A cysteine, flanked by small hydrophobic residues and glutamates, sits on the helical face where this antibody Fv is modelled to bind. The target is a DUF5133 domain-containing protein from Streptomycetaceae. Every structure and outcome here is a computed prediction, untested by experiment.

The target sequence: MLMAHPVVLKNLIAQYEALCVLHAEEGSETVRQRMDDVAYTLCVSTGTRDLDTALAAARQQLPGARPEDGSLLTA

The starting Fv: VH: QVQLVQSGAEVKKPGASVKVSCKAFGYTFTTHFMHWVRQAPGQGLEWVGWIYPSRGTTRYAQKFQGRVTMTRDTSISTAYMELSRLRSDDTAVYYCARTYGPFYRVLDSWGQGTMVTVSS VL: DIQMTQSPSSVSASVGDRVTIACQASQYIDNNLNWYQQRPGKAPQLLIYAADNLQSGVPSRFSGSGSGTDFTLTINSLQPEDFATYYCQQSYKPPYTFGGGTKLEIK

Structure prediction before any mutation:
Amino acid sequence: MLMAHPVVLKNLIAQYEALCVLHAEEGSETVRQRMDDVAYTLCVSTGTRDLDTALAAARQQLPGARPEDGSLLTA
Amino acid sequence: QVQLVQSGAEVKKPGASVKVSCKAFGYTFTTHFMHWVRQAPGQGLEWVGWIYPSRGTTRYAQKFQGRVTMTRDTSISTAYMELSRLRSDDTAVYYCARTYGPFYRVLDSWGQGTMVTVSS
Amino acid sequence: DIQMTQSPSSVSASVGDRVTIACQASQYIDNNLNWYQQRPGKAPQLLIYAADNLQSGVPSRFSGSGSGTDFTLTINSLQPEDFATYYCQQSYKPPYTFGGGTKLEIK
């Protein structure tokens, strides 16, 4: 597995979260497609198969990553 | 498995504020939008707003703008809705509800509701 | 704001009947229409999302249809547990408004 540089991962997370907010503001198919693209890139950049796992893996690589916190993931 | 547990019923006087909590279990709190919806006795559902816990970004229905504040504490997976300058017509059950996922803006899990009664 | 008009406001029906509930948006919302069931004293529960997708665990006698502005919830062969209030909701853009509800009562 080849993990992308932390700066790249930070930027991808920021892009994804901005698109989530934009999608919540309007039901644009263009925004939905861009969310799919960034989610795919996050999966590839972390060597994972789904978005939730990709986000967790990416966040673990960032400076100041928290130890396992009170947010629980379902298996 | 997914569970949203809300704080208990509140009785308030007009002009006061109320803060309702919603603690999330069984999923990653920061990745799902949290919505607040209210229902006055015998009435339909009314959307209040949403918060995106990862960023703390909010959107409120215009009717509540200036009176509602939605916040969260990610360390305890808890969302909050505070409503100020309460009036008798704010009497309602207040629900928190999360979205299903990033692509579907649908409310698939709801809290049990918090009754807020505003009376003299 | 997008207004959601739901009809009828109430309906009386017998077990085994087929019931159709309509929901109309004041502007185009594509397929961003969800249906919820609410039993007395309970929180709403999701039935259908994106106009015609059945939520996991919802019986197949429930179905949704429509796109654009006109949407329908259909319940085939009503069961005793189906007597509740039904709400449509648009999720196209904020505020995510609900229809006024349809109370389904036993005849």

Numbering runs sequentially along each chain rather than by an antibody scheme. At the start, VH F33 and Y52 lie against that cysteine, target C20, and its neighbour V21. Each variant is built on the best design so far, the parent.

Does binding survive VH T28K+R59N intact? In CDR-H1, T28 has no steady partner, while R59 in CDR-H2 forms a salt bridge with target E25. No, predicted binding weakens sharply, and the Fv cannot be placed reliably. Losing the bridge is a plausible cause, though the two changes cannot be separated.

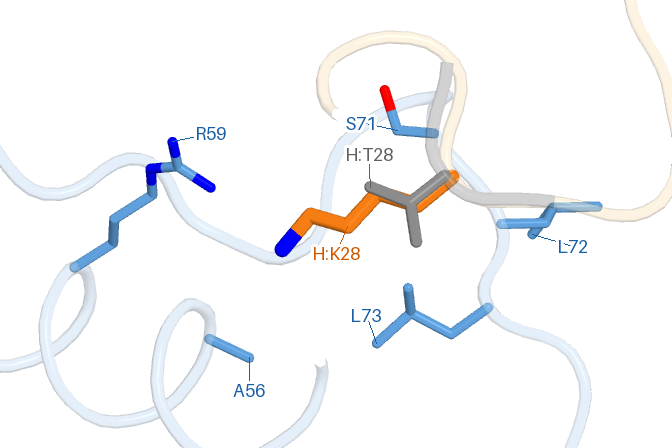
VH T28K is overlaid on the parent's pose near target A56, R59 and S71, with the old side chain gray, the new one orange and target residues blue. The close-ups each come from a single predicted structure, whose polar contacts are dashed; the text counts only contacts that most of the models share.

Would you expect VH S54Y, replacing a CDR-H2 serine that hydrogen-bonds to target E17, to destabilise the complex? Yes, it is predicted to do so severely. No dependable structure emerges, perhaps because a ring is too bulky for the serine's place.

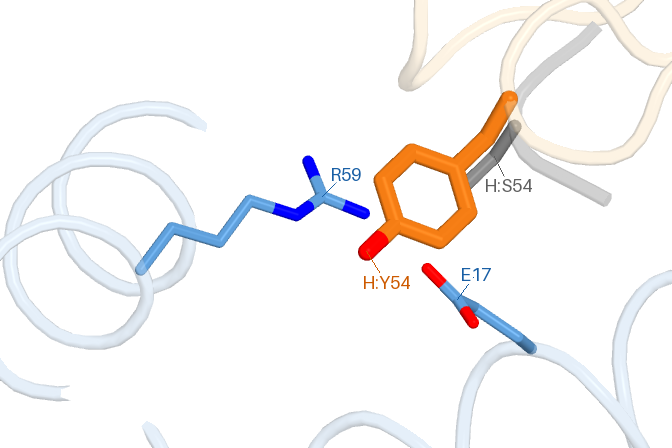
VH S54Y is shown with target E17 and R59.

How does VL P94Y+Y96L affect binding strength? In CDR-L3, P94 rests on target A24 and E25, and Y96 hydrogen-bonds to the A24 backbone. Predicted strength decreases. VL Y94 now bonds to that backbone, but L96 loses touch and the Fv shifts, taking VH F103 off target M35 and D36. The rearrangement may cost more than its new contacts repay.

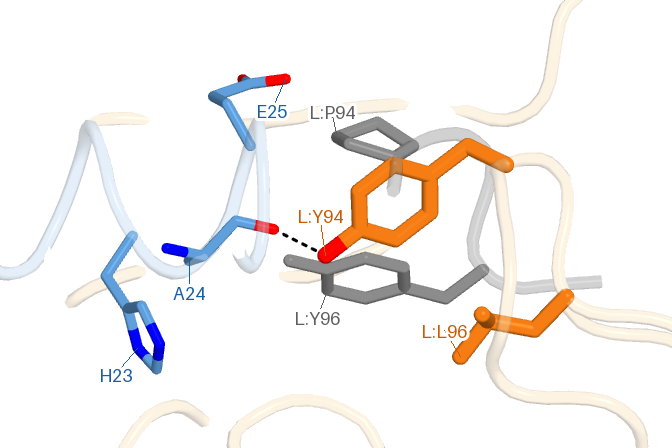
VL P94Y+Y96L is shown with target H23, A24 and E25.

What does VH R55K, at a CDR-H2 arginine lying against target E17, do to affinity? It greatly reduces predicted affinity, leaving no trustworthy binding geometry. Lysine keeps the positive charge, so charge alone seems insufficient here.

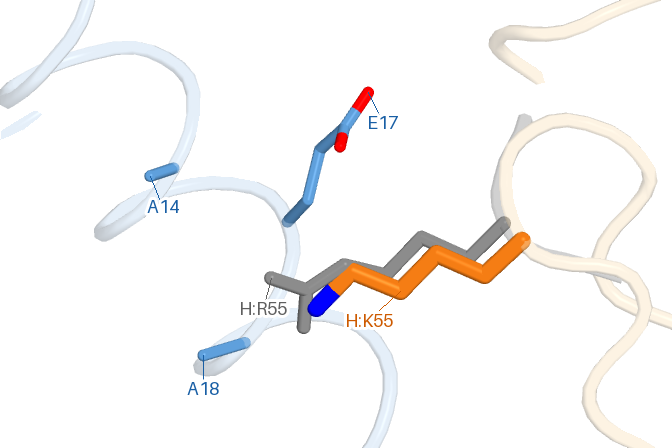
VH R55K is shown with target A14, E17 and A18.

Does binding survive VH H32R, at a CDR-H1 histidine with no steady target contact? Yes, and it is predicted to improve. The arginine forms a salt bridge with target D52, probably because it is longer and more reliably charged than histidine. Although VL P94 slips off target A24, this variant becomes the parent.

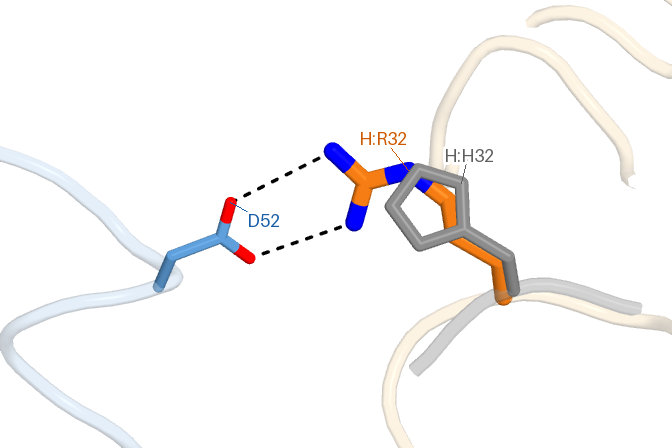
VH H32R is shown with target D52.

Would you expect VH R59W + VL Y92F to destabilise the complex? VH R59 pairs with target E25, and VL Y92 in CDR-L3 bonds backbone to backbone with target G27. Yes, the complex is likely destabilised. Tryptophan only grazes E25, and phenylalanine rests on G27 without the hydrogen bond. Either lost polar link could be responsible.

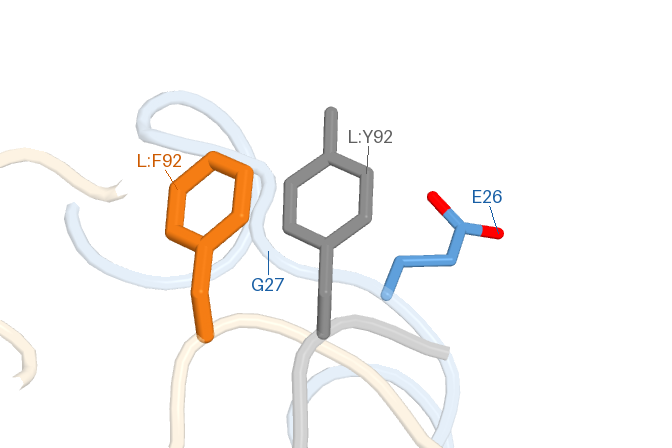
VL Y92F is shown with target E26 and G27.

What is the impact of VL Y92K+K93R on binding strength? Y92 has that backbone bond to target G27, while K93 merely brushes target E25 and E26. Computed strength increases, and both changes carry forward. Each new side chain forms a salt bridge with E26, and K92 keeps the G27 bond and adds another. The pair appears to suit this acidic loop, although neither change can take sole credit.

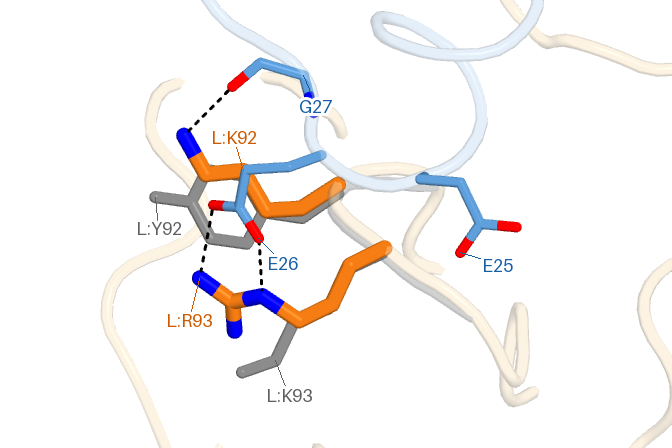
VL Y92K+K93R is shown with target E25, E26 and G27.

What does VH T99I, at a CDR-H3 threonine with no lasting target contact, do to affinity? It leaves predicted affinity about the same, and the parent stays. Isoleucine finds no partner either, which probably explains the indifference.

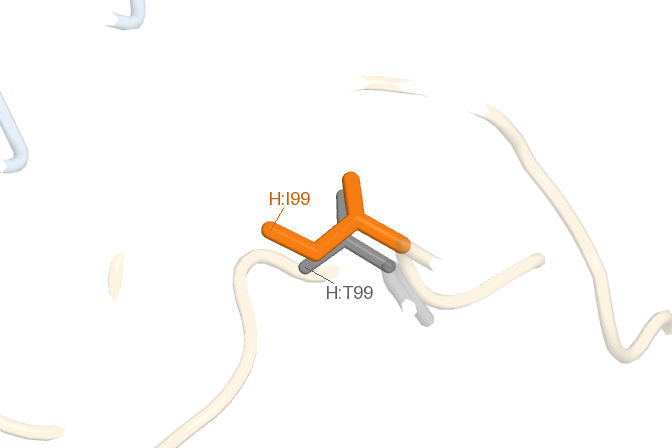
VH T99I is shown with no target residue close enough to draw.

Does binding survive VH Y100R, at the neighbouring tyrosine that also lacks a steady partner? Yes, essentially intact in the prediction, and the parent is retained. The arginine engages nothing on the target, suggesting that extra positive charge does little without an acid in reach.

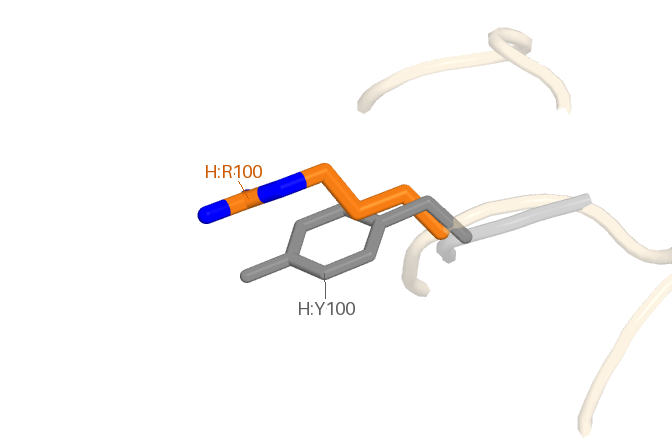
VH Y100R is shown without any target residue nearby.

Would you expect VH W50V, at a CDR-H2 tryptophan covering target A24 and E25, to destabilise the complex? Yes, the predicted loss is large, and no convincing arrangement remains. Valine is presumably too small to replace the broad indole surface.

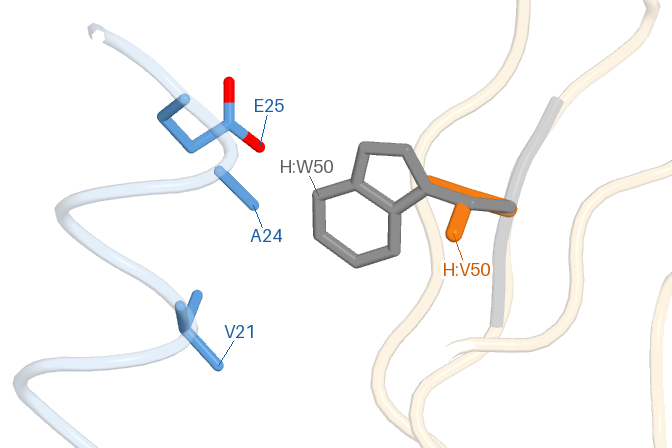
VH W50V is overlaid on the parent's pose beside target V21, A24 and E25.

How does VH R55L affect binding strength, given that R55 in this parent both lies against target E17 and forms a salt bridge with it? Predicted strength is about unchanged, and the parent stays. Leucine keeps the packing without the bridge as the Fv shifts. Packing may matter more than charge here, but the contacts do not explain why lysine fares so badly in an earlier parent.

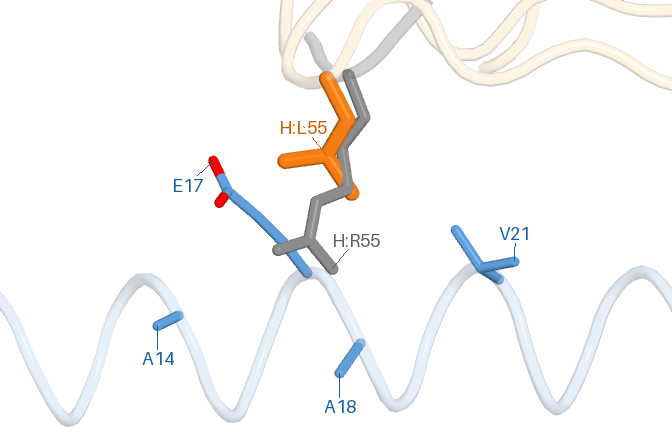
VH R55L is shown with target A14, E17, A18 and V21.

What does VH T31D + VL N32D+Q55E do to affinity? VH T31 in CDR-H1 skims target D52 and L55, while VL N32 in CDR-L1 and Q55 in CDR-L2 have no steady partners. It raises predicted affinity, and all three changes enter the parent. VH D31 forms a salt bridge with target R59, VL D32 just reaches target G27, and VL E55 remains unengaged. The bridge may outweigh the like charge of nearby target D52 and two lost contacts, VH S54 with target R59 and VH T57 with target V21, but no change is tested alone.

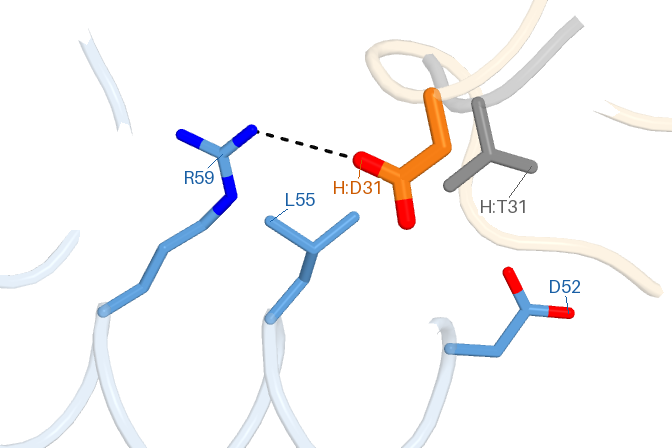
VH T31D is shown with target D52, L55 and R59.

Does binding survive VH S54Y in this parent, where the serine still hydrogen-bonds to target E17? No, predicted binding again weakens greatly. This time the tyrosine settles against target E17 and R59, but the hydrogen bond is gone and VH R55 leaves target A18. Ring packing seems a poor substitute for a small, well-placed hydroxyl.

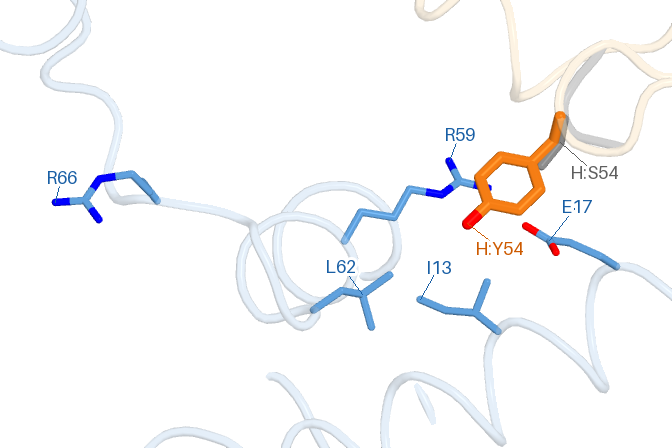
VH S54Y is shown with target I13, E17, R59, L62 and R66.

Would you expect VH Y52M + VL R93H to destabilise the complex? Y52 in CDR-H2 spans target E17, C20 and V21, and R93 pairs with target E26. Yes, modelled stability falls steeply. Methionine misses C20, histidine loses the salt bridge, and VH F103 parts from target R32. Either change, or both, could account for the fall.

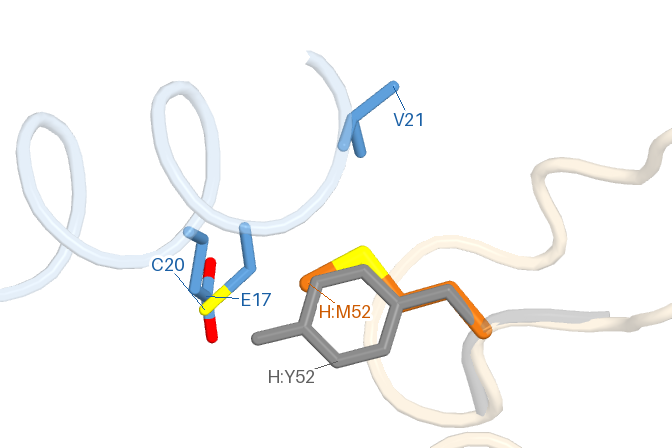
VH Y52M is shown with target E17, C20 and V21.

What is the impact of VL K92N, replacing the lysine that bridges to target E26 and hydrogen-bonds to G27? Predicted binding strength decreases greatly. Asparagine hardly reaches either residue, and VL R93 loses its own bridge to E26. K92 therefore seems to hold this stretch of CDR-L3 against the target loop.

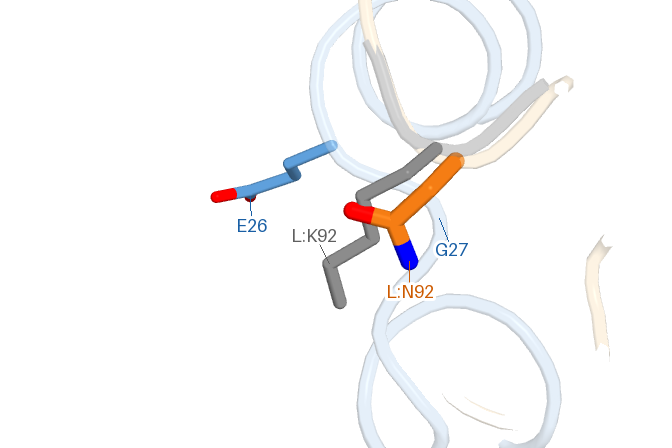
VL K92N is shown with target E26 and G27.

What does VH S54F+R105F do to affinity? S54 bonds to target E17, while R105 in CDR-H3 hydrogen-bonds to the side chain and backbone of target H23 and leans on A24. Expected affinity drops drastically, with no reliable placement of the Fv. Phenylalanine side chains cannot supply those bonds, but since a ring at VH 54 already fares badly alone, the cost of losing R105 is unknown.

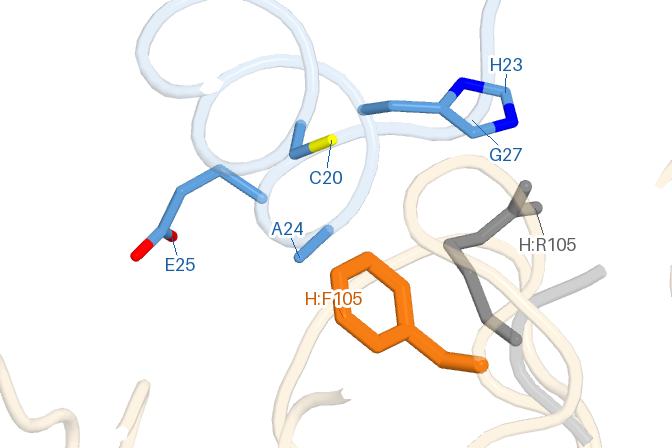
VH R105F is overlaid on the parent's pose near target C20, H23 and A24.

The best design overall carries VH T31D+H32R and VL N32D+Q55E+Y92K+K93R. It is predicted to bind far better than the starting Fv, through a confidently modelled interface.

Its sequence: VH: QVQLVQSGAEVKKPGASVKVSCKAFGYTFTDRFMHWVRQAPGQGLEWVGWIYPSRGTTRYAQKFQGRVTMTRDTSISTAYMELSRLRSDDTAVYYCARTYGPFYRVLDSWGQGTMVTVSS VL: DIQMTQSPSSVSASVGDRVTIACQASQYIDNDLNWYQQRPGKAPQLLIYAADNLESGVPSRFSGSGSGTDFTLTINSLQPEDFATYYCQQSKRPPYTFGGGTKLEIK

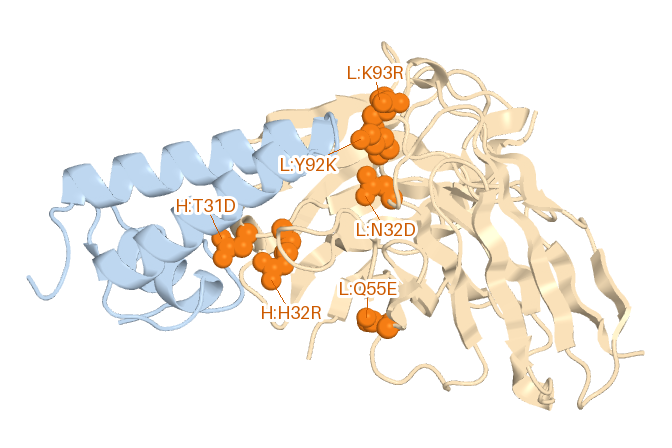
The whole final complex is shown with the target pale blue, the binder pale orange and side chains that differ from the start as orange spheres.

So what does this target want from a binder? The predictions favor aromatic cover for its helical patch of C20, V21 and A24, supplied by VH F33, W50 and Y52, with the clearest evidence for W50. Around that patch they favor charges with specific partners: VH R32 for target D52, VL K92 and R93 for target E26 and, less certainly, VH R59 for target E25 and VH D31 for target R59. A small hydroxyl at VH 54 suits target E17. VH R105 and VL Y96 add hydrogen bonds at target H23 and A24, and VH F103 covers target M35, though none is tested singly.

The predictions argue against a ring at VH 54, a small residue at VH 50, asparagine at VL 92 and lysine at VH 55, where leucine is tolerated. They offer little reward for the changes at VH 99 and 100, which stay out of the target's reach.